Reviewing a designed minibinder against bacterial thymidylate kinase

Target, bacterial thymidylate kinase: MPGFFVTFEGVEGCGKTTQAELLKAELERDGYRVVSTREPGGTEVGERIRQILLDYHVRGMEPLTELFLYLAARAQNVQELIRPALREGAIVIADRFADASLAYQGAGRQIGLSRVLDLNRIATFGLVPDYTILLDVPVEAGMERKSAGHEGASEHDRIEREELDFHSRVREGYLTLARQFSDRIEVFDGTLDREELAKNISERLKRMLKDRGFGP
Starting binder, 91 residues: MRRRRVTAEDVQALIDNMNGLIRILDRYAARYGVDNSELREVLEQAVEEAEEVKEAIENGDDDMADAYQEVEEKMQEQAQRIRAILRRLLF

In silico complex, binder last:
Amino acid sequence: MPGFFVTFEGVEGCGKTTQAELLKAELERDGYRVVSTREPGGTEVGERIRQILLDYHVRGMEPLTELFLYLAARAQNVQELIRPALREGAIVIADRFADASLAYQGAGRQIGLSRVLDLNRIATFGLVPDYTILLDVPVEAGMERKSAGHEGASEHDRIEREELDFHSRVREGYLTLARQFSDRIEVFDGTLDREELAKNISERLKRMLKDRGFGP
Amino acid sequence: MRRRRVTAEDVQALIDNMNGLIRILDRYAARYGVDNSELREVLEQAVEEAEEVKEAIENGDDDMADAYQEVEEKMQEQAQRIRAILRRLLF
């Protein structure tokens, strides 16, 4: 592909959307053509799928149903937006992509990484990012529960504990993927100052683009 | 023969828990742009009902176990709805 495919990954609150916007603006100032997208979403079909996934009135969604909805949005995004933009030589920046399903559904929902890998390969038509920016943050804690072992009856405490457990599995899943695919996934400290993080990301990406002979 | 009385402290703990759930919902609305107004309203009404139970106990009414249980069950139902919302938003 003559274009360059970049993805942002990380748990909620890690600053992915902000950093993706800052990177796009920086690259456009340097004369690159940049196309951005998000998942779930990115296309008319994908945005309708996003509404189903975000509708708080939908109860009892099975993990496999959830996964198939994400995969459907991804398949549409790849064929309608991402591949055409790459064929035209654009840099494509995606706010989440196939690695998110590995972390969230594979590890977080415990569907299993091997199963999700196989399904992702089908849904992406074999498309793999050239570079993945993983923003790592410690899982936000409602405080460590070491000294509070007798608080366990509270329902809001139970909900927060379950959220922490889920996000811990997701974060661990992402870090495992970064080690396994270290040639394309780079971990950044998401707790850094916004502008410092943006500078670190853009400098690294521009070096990679230069090394590959990818220019405006 | 054994009977457990509901105390004002029991009801206050329930109120604190429901307010904690409201804070979780508010955090989600801010973070994800989700309309949680219907669920929030139900929780706010439950807090008002719990305050009435607490006031009755403080005024000497010692037969409030059924009322306490009804408010507790309402809270548990809304907590399950919050869990369902969380599962959808965490991807």

Thymidylate kinase makes dTDP from dTMP, a step in building DNA. The structures and the binding outcomes described here all come from computation; none has been measured.

The site on the target mixes charge with grease. Its acidic residues include E12, E66, E155, E160, E162 and E163, and basic ones such as R59, R96, R109 and R158 sit among them. Hydrophobic and aromatic surface comes from L53, L54, Y56, Y70, Y104, I159 and F166. The binder meets this with helix 1 (N17 to Y32), a little of helix 2 (E38), helix 3 (M75 to R88) and a short C-terminal tail (L89 to F91). Each step below mutates the parent, meaning the best design so far, and a mutation is carried forward only if the result ranks better.

Step 1 combines Y32R, at the end of helix 1, with L90S, in the tail. Predicted affinity is far lower, and the parent stays. In the parent, Y32 lies against target E12 and L90 against target F166 and H167. The model finds no reliable placement for the variant, so its contacts cannot be read. Serine is small and polar, a likely poor substitute for leucine beside F166, but the two mutations are not separated.

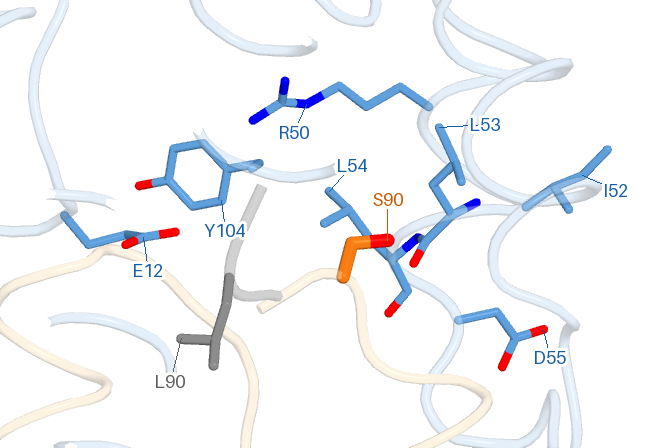
Close-up of L90S laid onto the earlier design's pose, old side chain gray, new one orange, and target residues, including L53, L54 and Y104, blue. Dashes in these pictures mark polar contacts in a single prediction; some don't hold up in repeat predictions, and the text doesn't count them.

Step 2 pairs A79M, in helix 3, with F91W, at the last residue. The variant ranks worse and is dropped. A79 sits on target E155, while F91 fills a patch formed by target P40, Y70, A100 and Y104. Both replacements are larger, and extra bulk may be hard to fit in one place or the other. With no dependable pose, that remains a guess.

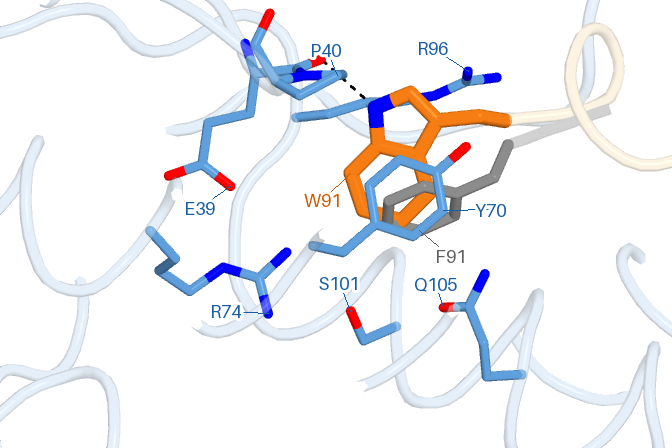
Close-up of F91W near target P40, Y70 and Q105.

Step 3 brings L21Y and Y32V together, both in helix 1. The predicted effect is strongly negative, so the parent is kept. L21 rests on target E155 and H156, and Y32 on target E12. The variant's pose is uncertain. Valine lacks the aromatic ring of Y32, which may matter, but L21Y could equally be to blame.

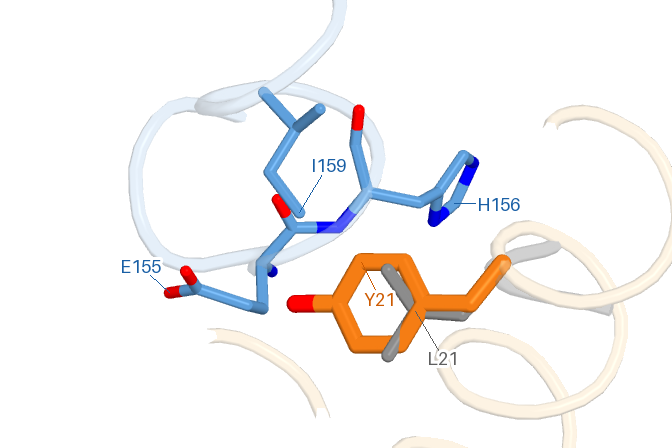
Close-up of L21Y laid onto the earlier design's pose, near target E155, H156 and I159.

Step 4 makes one mutation, N17D, near the start of helix 1. It is predicted to boost binding and becomes the new parent. D17 keeps everything N17 had: packing on target S154 and E155, side-chain hydrogen bonds to the backbone of E155 and H156, and another hydrogen bond to H156. Elsewhere, binder R81 stops packing on target R59. These contacts do not explain the gain, although the mutation itself is responsible for it.

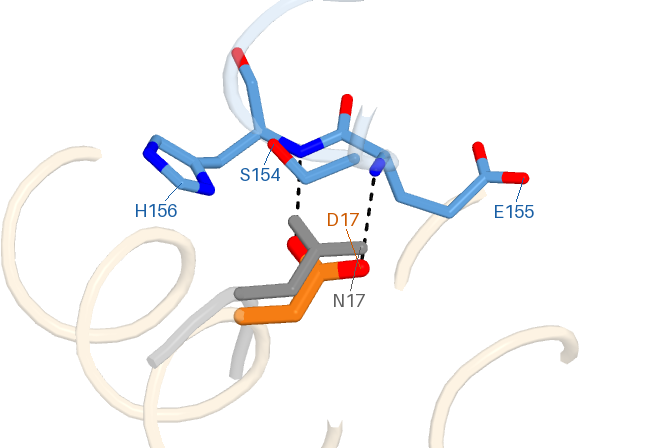
Close-up of N17D beside target S154, E155 and H156.

Step 5 joins Y32H to L89I, in the tail. Binding is predicted to diminish greatly, and the parent is unchanged. Y32 packs on target E12, whereas L89 only grazes that residue. No trustworthy pose is available for the variant. Histidine is a smaller ring than tyrosine and may cover E12 less well, though L89I is also present.

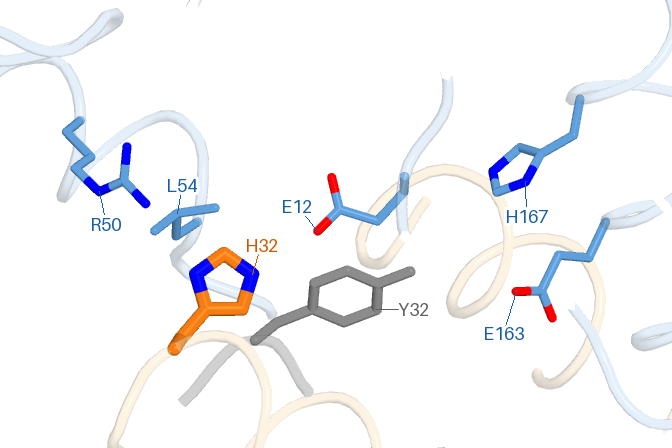
Close-up of Y32H laid onto the earlier design's pose, near target E12, E163 and H167.

Step 6 makes three mutations: L21H, R81L and L90F. Predicted affinity is essentially unchanged, and the parent stays. H21 still packs on target H156 but leaves E155; L81 packs on target R59; F90 gives up Y104 and F166 for a backbone hydrogen bond to R96. Salt bridges appear from binder E77 to target R59 and from R87 to E66, while the one from R27 to E163 goes. Gains and losses may roughly cancel.

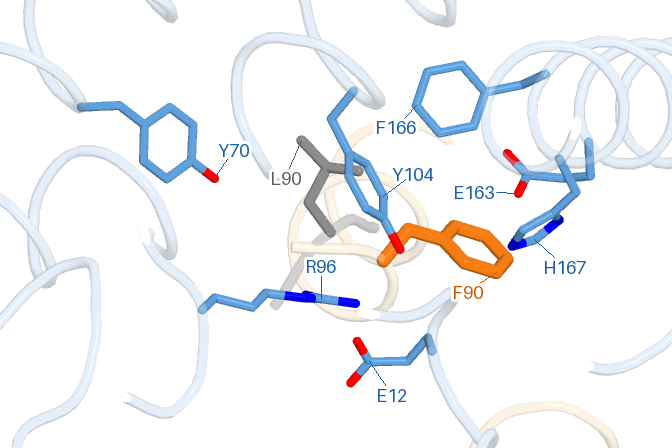
Close-up of L90F near target R96, Y104 and F166.

Step 7 combines Y32H, L86F and L90H. It ranks far worse, and nothing is carried forward. In the parent, Y32 packs on target E12, L86 on E162 and E163, and L90 on Y104 and F166. The model is unsure where the variant sits, so the contacts cannot show which mutation does the harm.

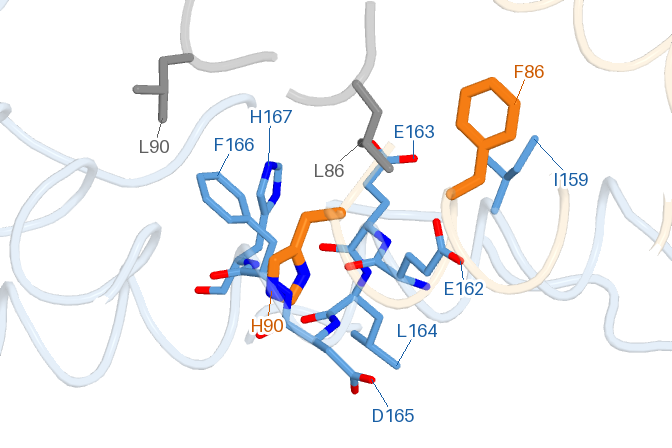
Close-up of L90H and L86F laid onto the earlier design's pose, near target E162, E163 and F166.

Step 8 gathers I24R in helix 1, E38L in helix 2 and R88K in helix 3. The combination is expected to reduce affinity sharply, and the parent remains. I24 packs on target H156, I159 and E160; E38 hydrogen-bonds to H57; R88 packs on L53 and hydrogen-bonds to the backbone of D55 and V58. Leucine cannot replace the hydrogen bond of E38, one plausible cost among three, but the variant's pose is unreliable.

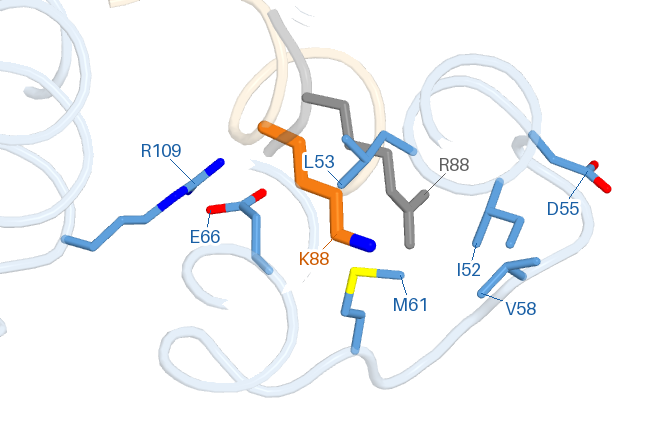
Close-up of R88K laid onto the earlier design's pose, near target L53, D55 and V58.

Step 9 pairs L21S with V34Y, in the loop after helix 1. Predicted affinity falls a long way, and the parent holds. L21 packs on target E155 and H156, while V34 has no lasting contact to lose. Serine probably gives up much of leucine's packing, yet the new tyrosine may also disturb the fit, and the modelled pose is too uncertain to tell.

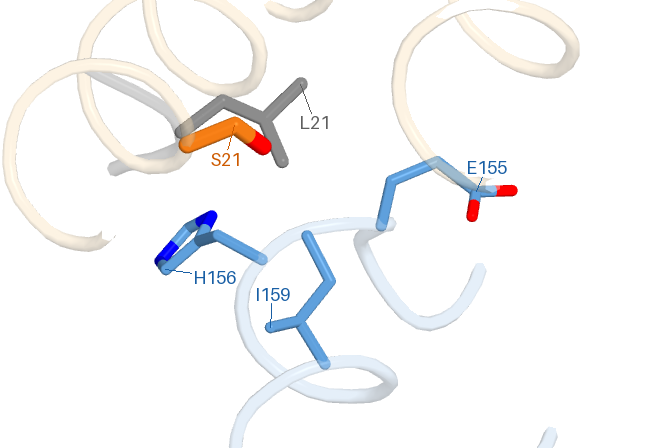
Close-up of L21S near target E155, H156 and I159.

Step 10 couples A84I, in helix 3, with F91V, at the end of the tail. The predicted effect is positive, and both mutations enter the parent. A84 only brushes target V58; I84 packs on Y56 and R59. F91 leaves its packing on P40, L54 and Y70, and V91 makes only light contact with E12 and R96. Binder Q76 also gains packing on E155. The larger side chain at 84 may outweigh the loss at 91, but the two are not tested apart.

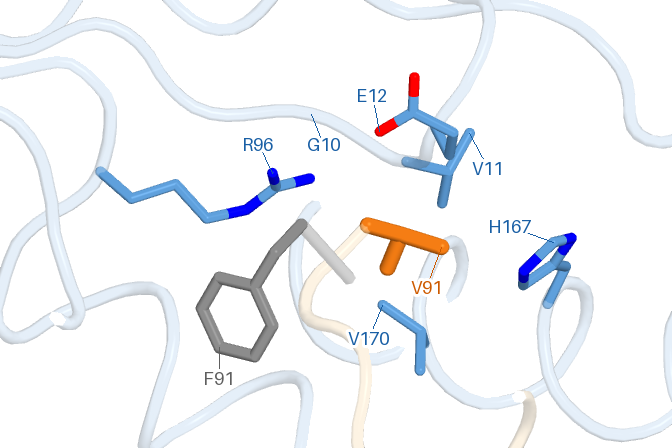
Close-up of F91V, with the old binder laid onto the new pose, near target E12, R96 and H167.

Step 11 introduces R81M, L86F and L90H. The trio ranks better and becomes the parent. M81 keeps its packing on target Y56 without a positive charge near R59. F86 adds F166 and H167 to E163, as might suit an aromatic ring. H90 drops Y70, keeps Y104, and gains packing on E12 and F166, a hydrogen bond to E12 and a backbone one to R96. Binder R31 forms a salt bridge with E140, though E38 loses its hydrogen bond to H57. Credit belongs to the group.

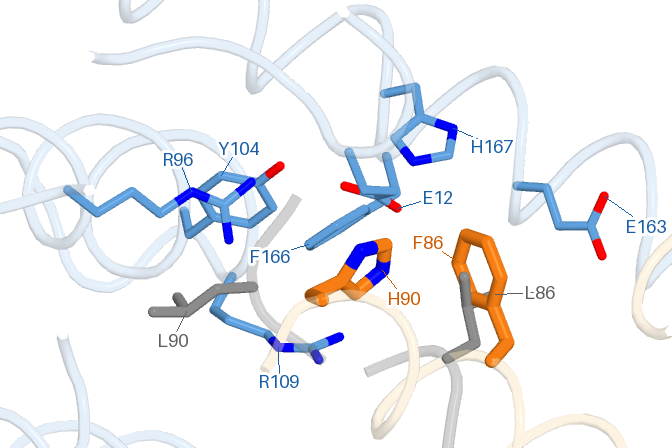
Close-up of L90H and L86F near target E12, Y104 and F166.

Step 12 tests L89I alone. The mutation is predicted to diminish binding, and the parent is retained. I89 touches target E12 and R96 only lightly. Next to it, H90 gains a hydrogen bond to Y70 but stops packing on F166, and V91 leaves L53. The branched isoleucine may shift the tail slightly, costing its neighbors some packing.

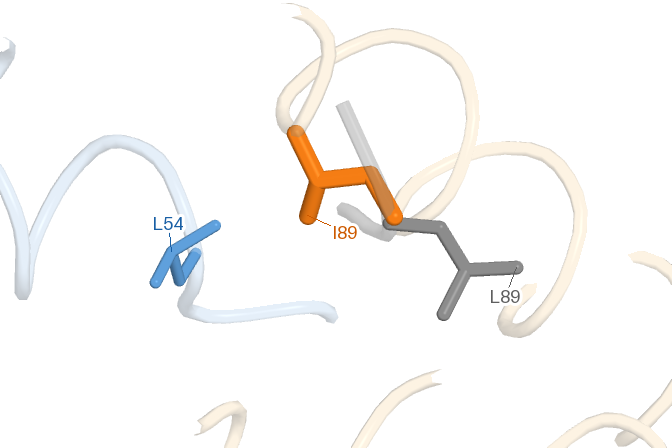
Close-up of L89I near target L54.

Step 13 repeats L89I and adds L21M, in helix 1. This time the pair is expected to enhance affinity, and it becomes the parent. M21 packs on target H156, as L21 did. F86 gains I159 and E162, and M81 gains H57, although R88, H90 and V91 each lose a packing contact. Because L89I alone ranks worse, L21M accounts for the improvement in its presence; methionine's flexibility may help it settle there.

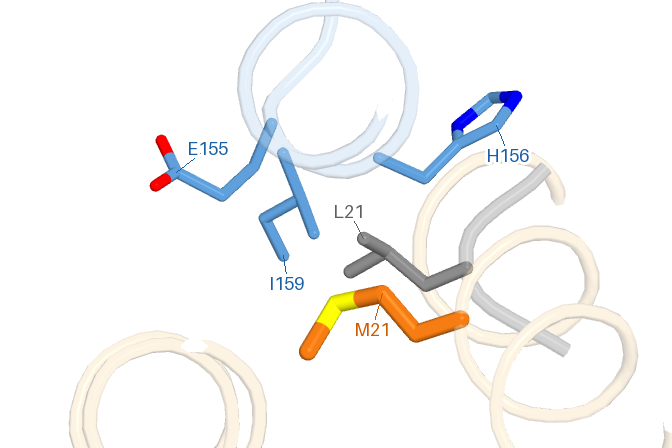
Close-up of L21M near target E155, H156 and I159.

Step 14 is R87H alone, in helix 3. It ranks about level with the parent, which stays. R87 packs on target R109 and F166 with its positive charge close to that of R109. H87 keeps the packing and adds a hydrogen bond to R109. The easing of like charge is presumably worth little here.

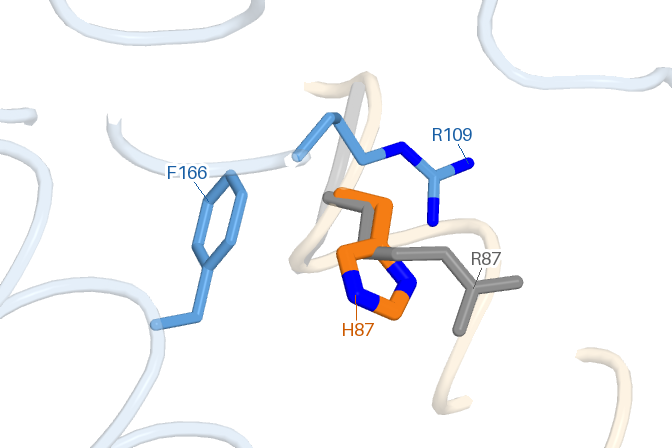
Close-up of R87H near target R109 and F166.

Step 15 changes three helix 3 residues: M75L, I85L and R88H. Predicted affinity is far lower, and the parent is kept. L75 still packs on target E155 and L85 on Y56. H88 keeps its hydrogen bond to the backbone of L53 but loses the salt bridge with E66, and F86 loses I159 and E162. The missing salt bridge is a reasonable suspect, not a proven one.

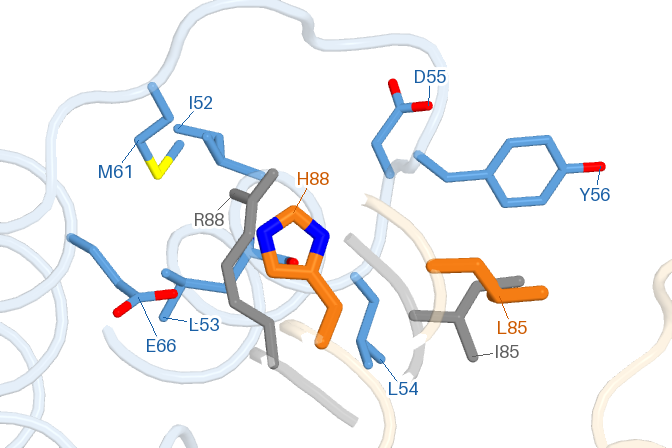
Close-up of R88H and I85L near target L53, Y56 and E66.

Step 16 combines G20N in helix 1, N36M in the loop and R83S in helix 3. The design ranks worse, leaving the parent in place. N20 gains packing and a hydrogen bond at target H156, and M36 still only skims Y56. S83, however, loses the salt bridges of R83 with E155 and E162. Serine carries no charge to replace them, which may outweigh the gain at 20.

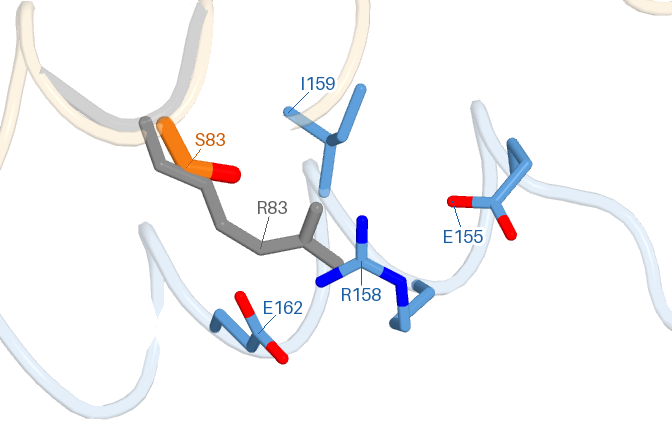
Close-up of R83S near target E155, R158 and E162.

Step 17 pairs Y32H with E38K. Binding is predicted to weaken severely, and the parent stands. H32 still packs on target E12, but K38 loses the hydrogen bond of E38 to H57 and finds no steady contact. F86 also leaves I159 and E162. Reversing the charge at 38 may hurt, though Y32H could contribute as well.

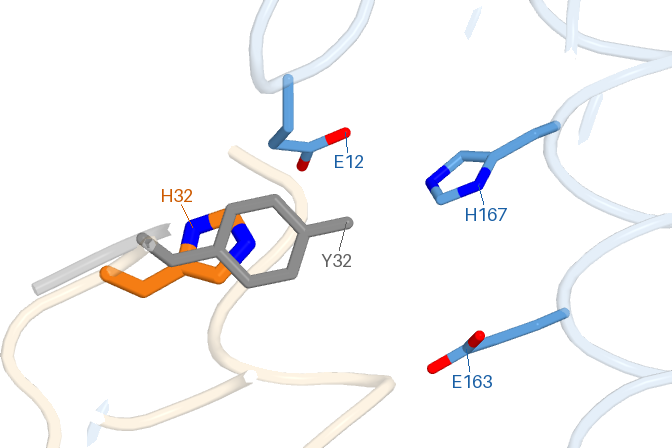
Close-up of Y32H near target E12, E163 and H167.

Step 18 combines R27N, in helix 1, with I84K, in helix 3. The predicted effect is strongly negative, and the parent is unchanged. R27 holds salt bridges with target E160 and E163; N27 holds none. I84 packs on Y56 and R59; K84 makes no lasting contact. Lysine also brings positive charge toward R59, so either mutation could be costly.

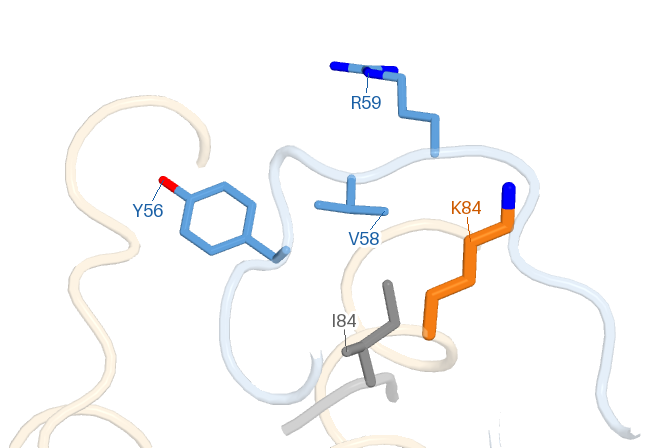
Close-up of I84K near target Y56, V58 and R59.

The best design is therefore the one from step 13, predicted to bind far better than the start. It carries N17D, L21M, R81M, A84I, L86F, L89I, L90H and F91V.

Final binder: MRRRRVTAEDVQALIDDMNGMIRILDRYAARYGVDNSELREVLEQAVEEAEEVKEAIENGDDDMADAYQEVEEKMQEQAQMIRIIFRRIHV

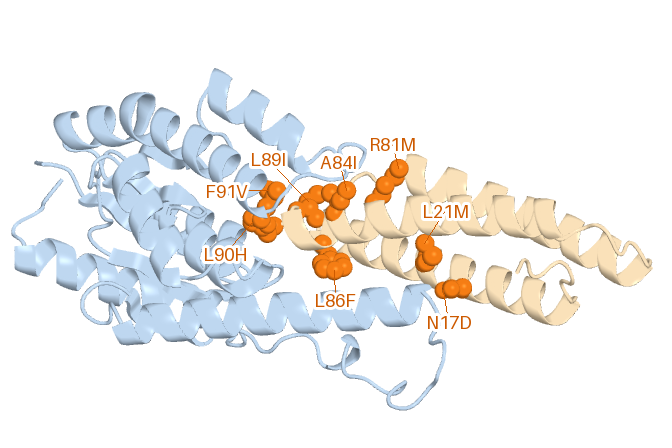
The whole final complex, target pale blue and binder pale orange, with the side chains that differ from the start as orange spheres.

For this target, the predictions favor a binder that answers the acidic surface with arginine and covers the greasy patches with well-sized hydrophobic side chains. In helix 1, aspartate at 17 is the clearest single gain. Methionine at 21 helps alongside I89, while serine or tyrosine there appears only in poor combinations. Arginine at 27 answers E160 and E163. Tyrosine at 32 is worth keeping: arginine, valine and histidine all fare far worse, though always with other mutations.

In helix 3, arginine at 83 and 88 pairs with E155, E162 and E66, and replacements rank worse in every combination tried. Isoleucine at 84 and phenylalanine at 86 suit Y56 and F166 respectively, but both arrive in groups. Position 87 tolerates histidine. Glutamate at 38 reaches H57, and leucine or lysine there appears only in much weaker designs.

The tail is less settled. Histidine at 90 belongs to one improved group and one much weaker one that also carries Y32H, valine at 91 succeeds only with I84, and isoleucine at 89 hurts without M21. What to avoid is losing the arginines that face acidic residues, placing lysine near R59, and changing Y32 without testing it alone.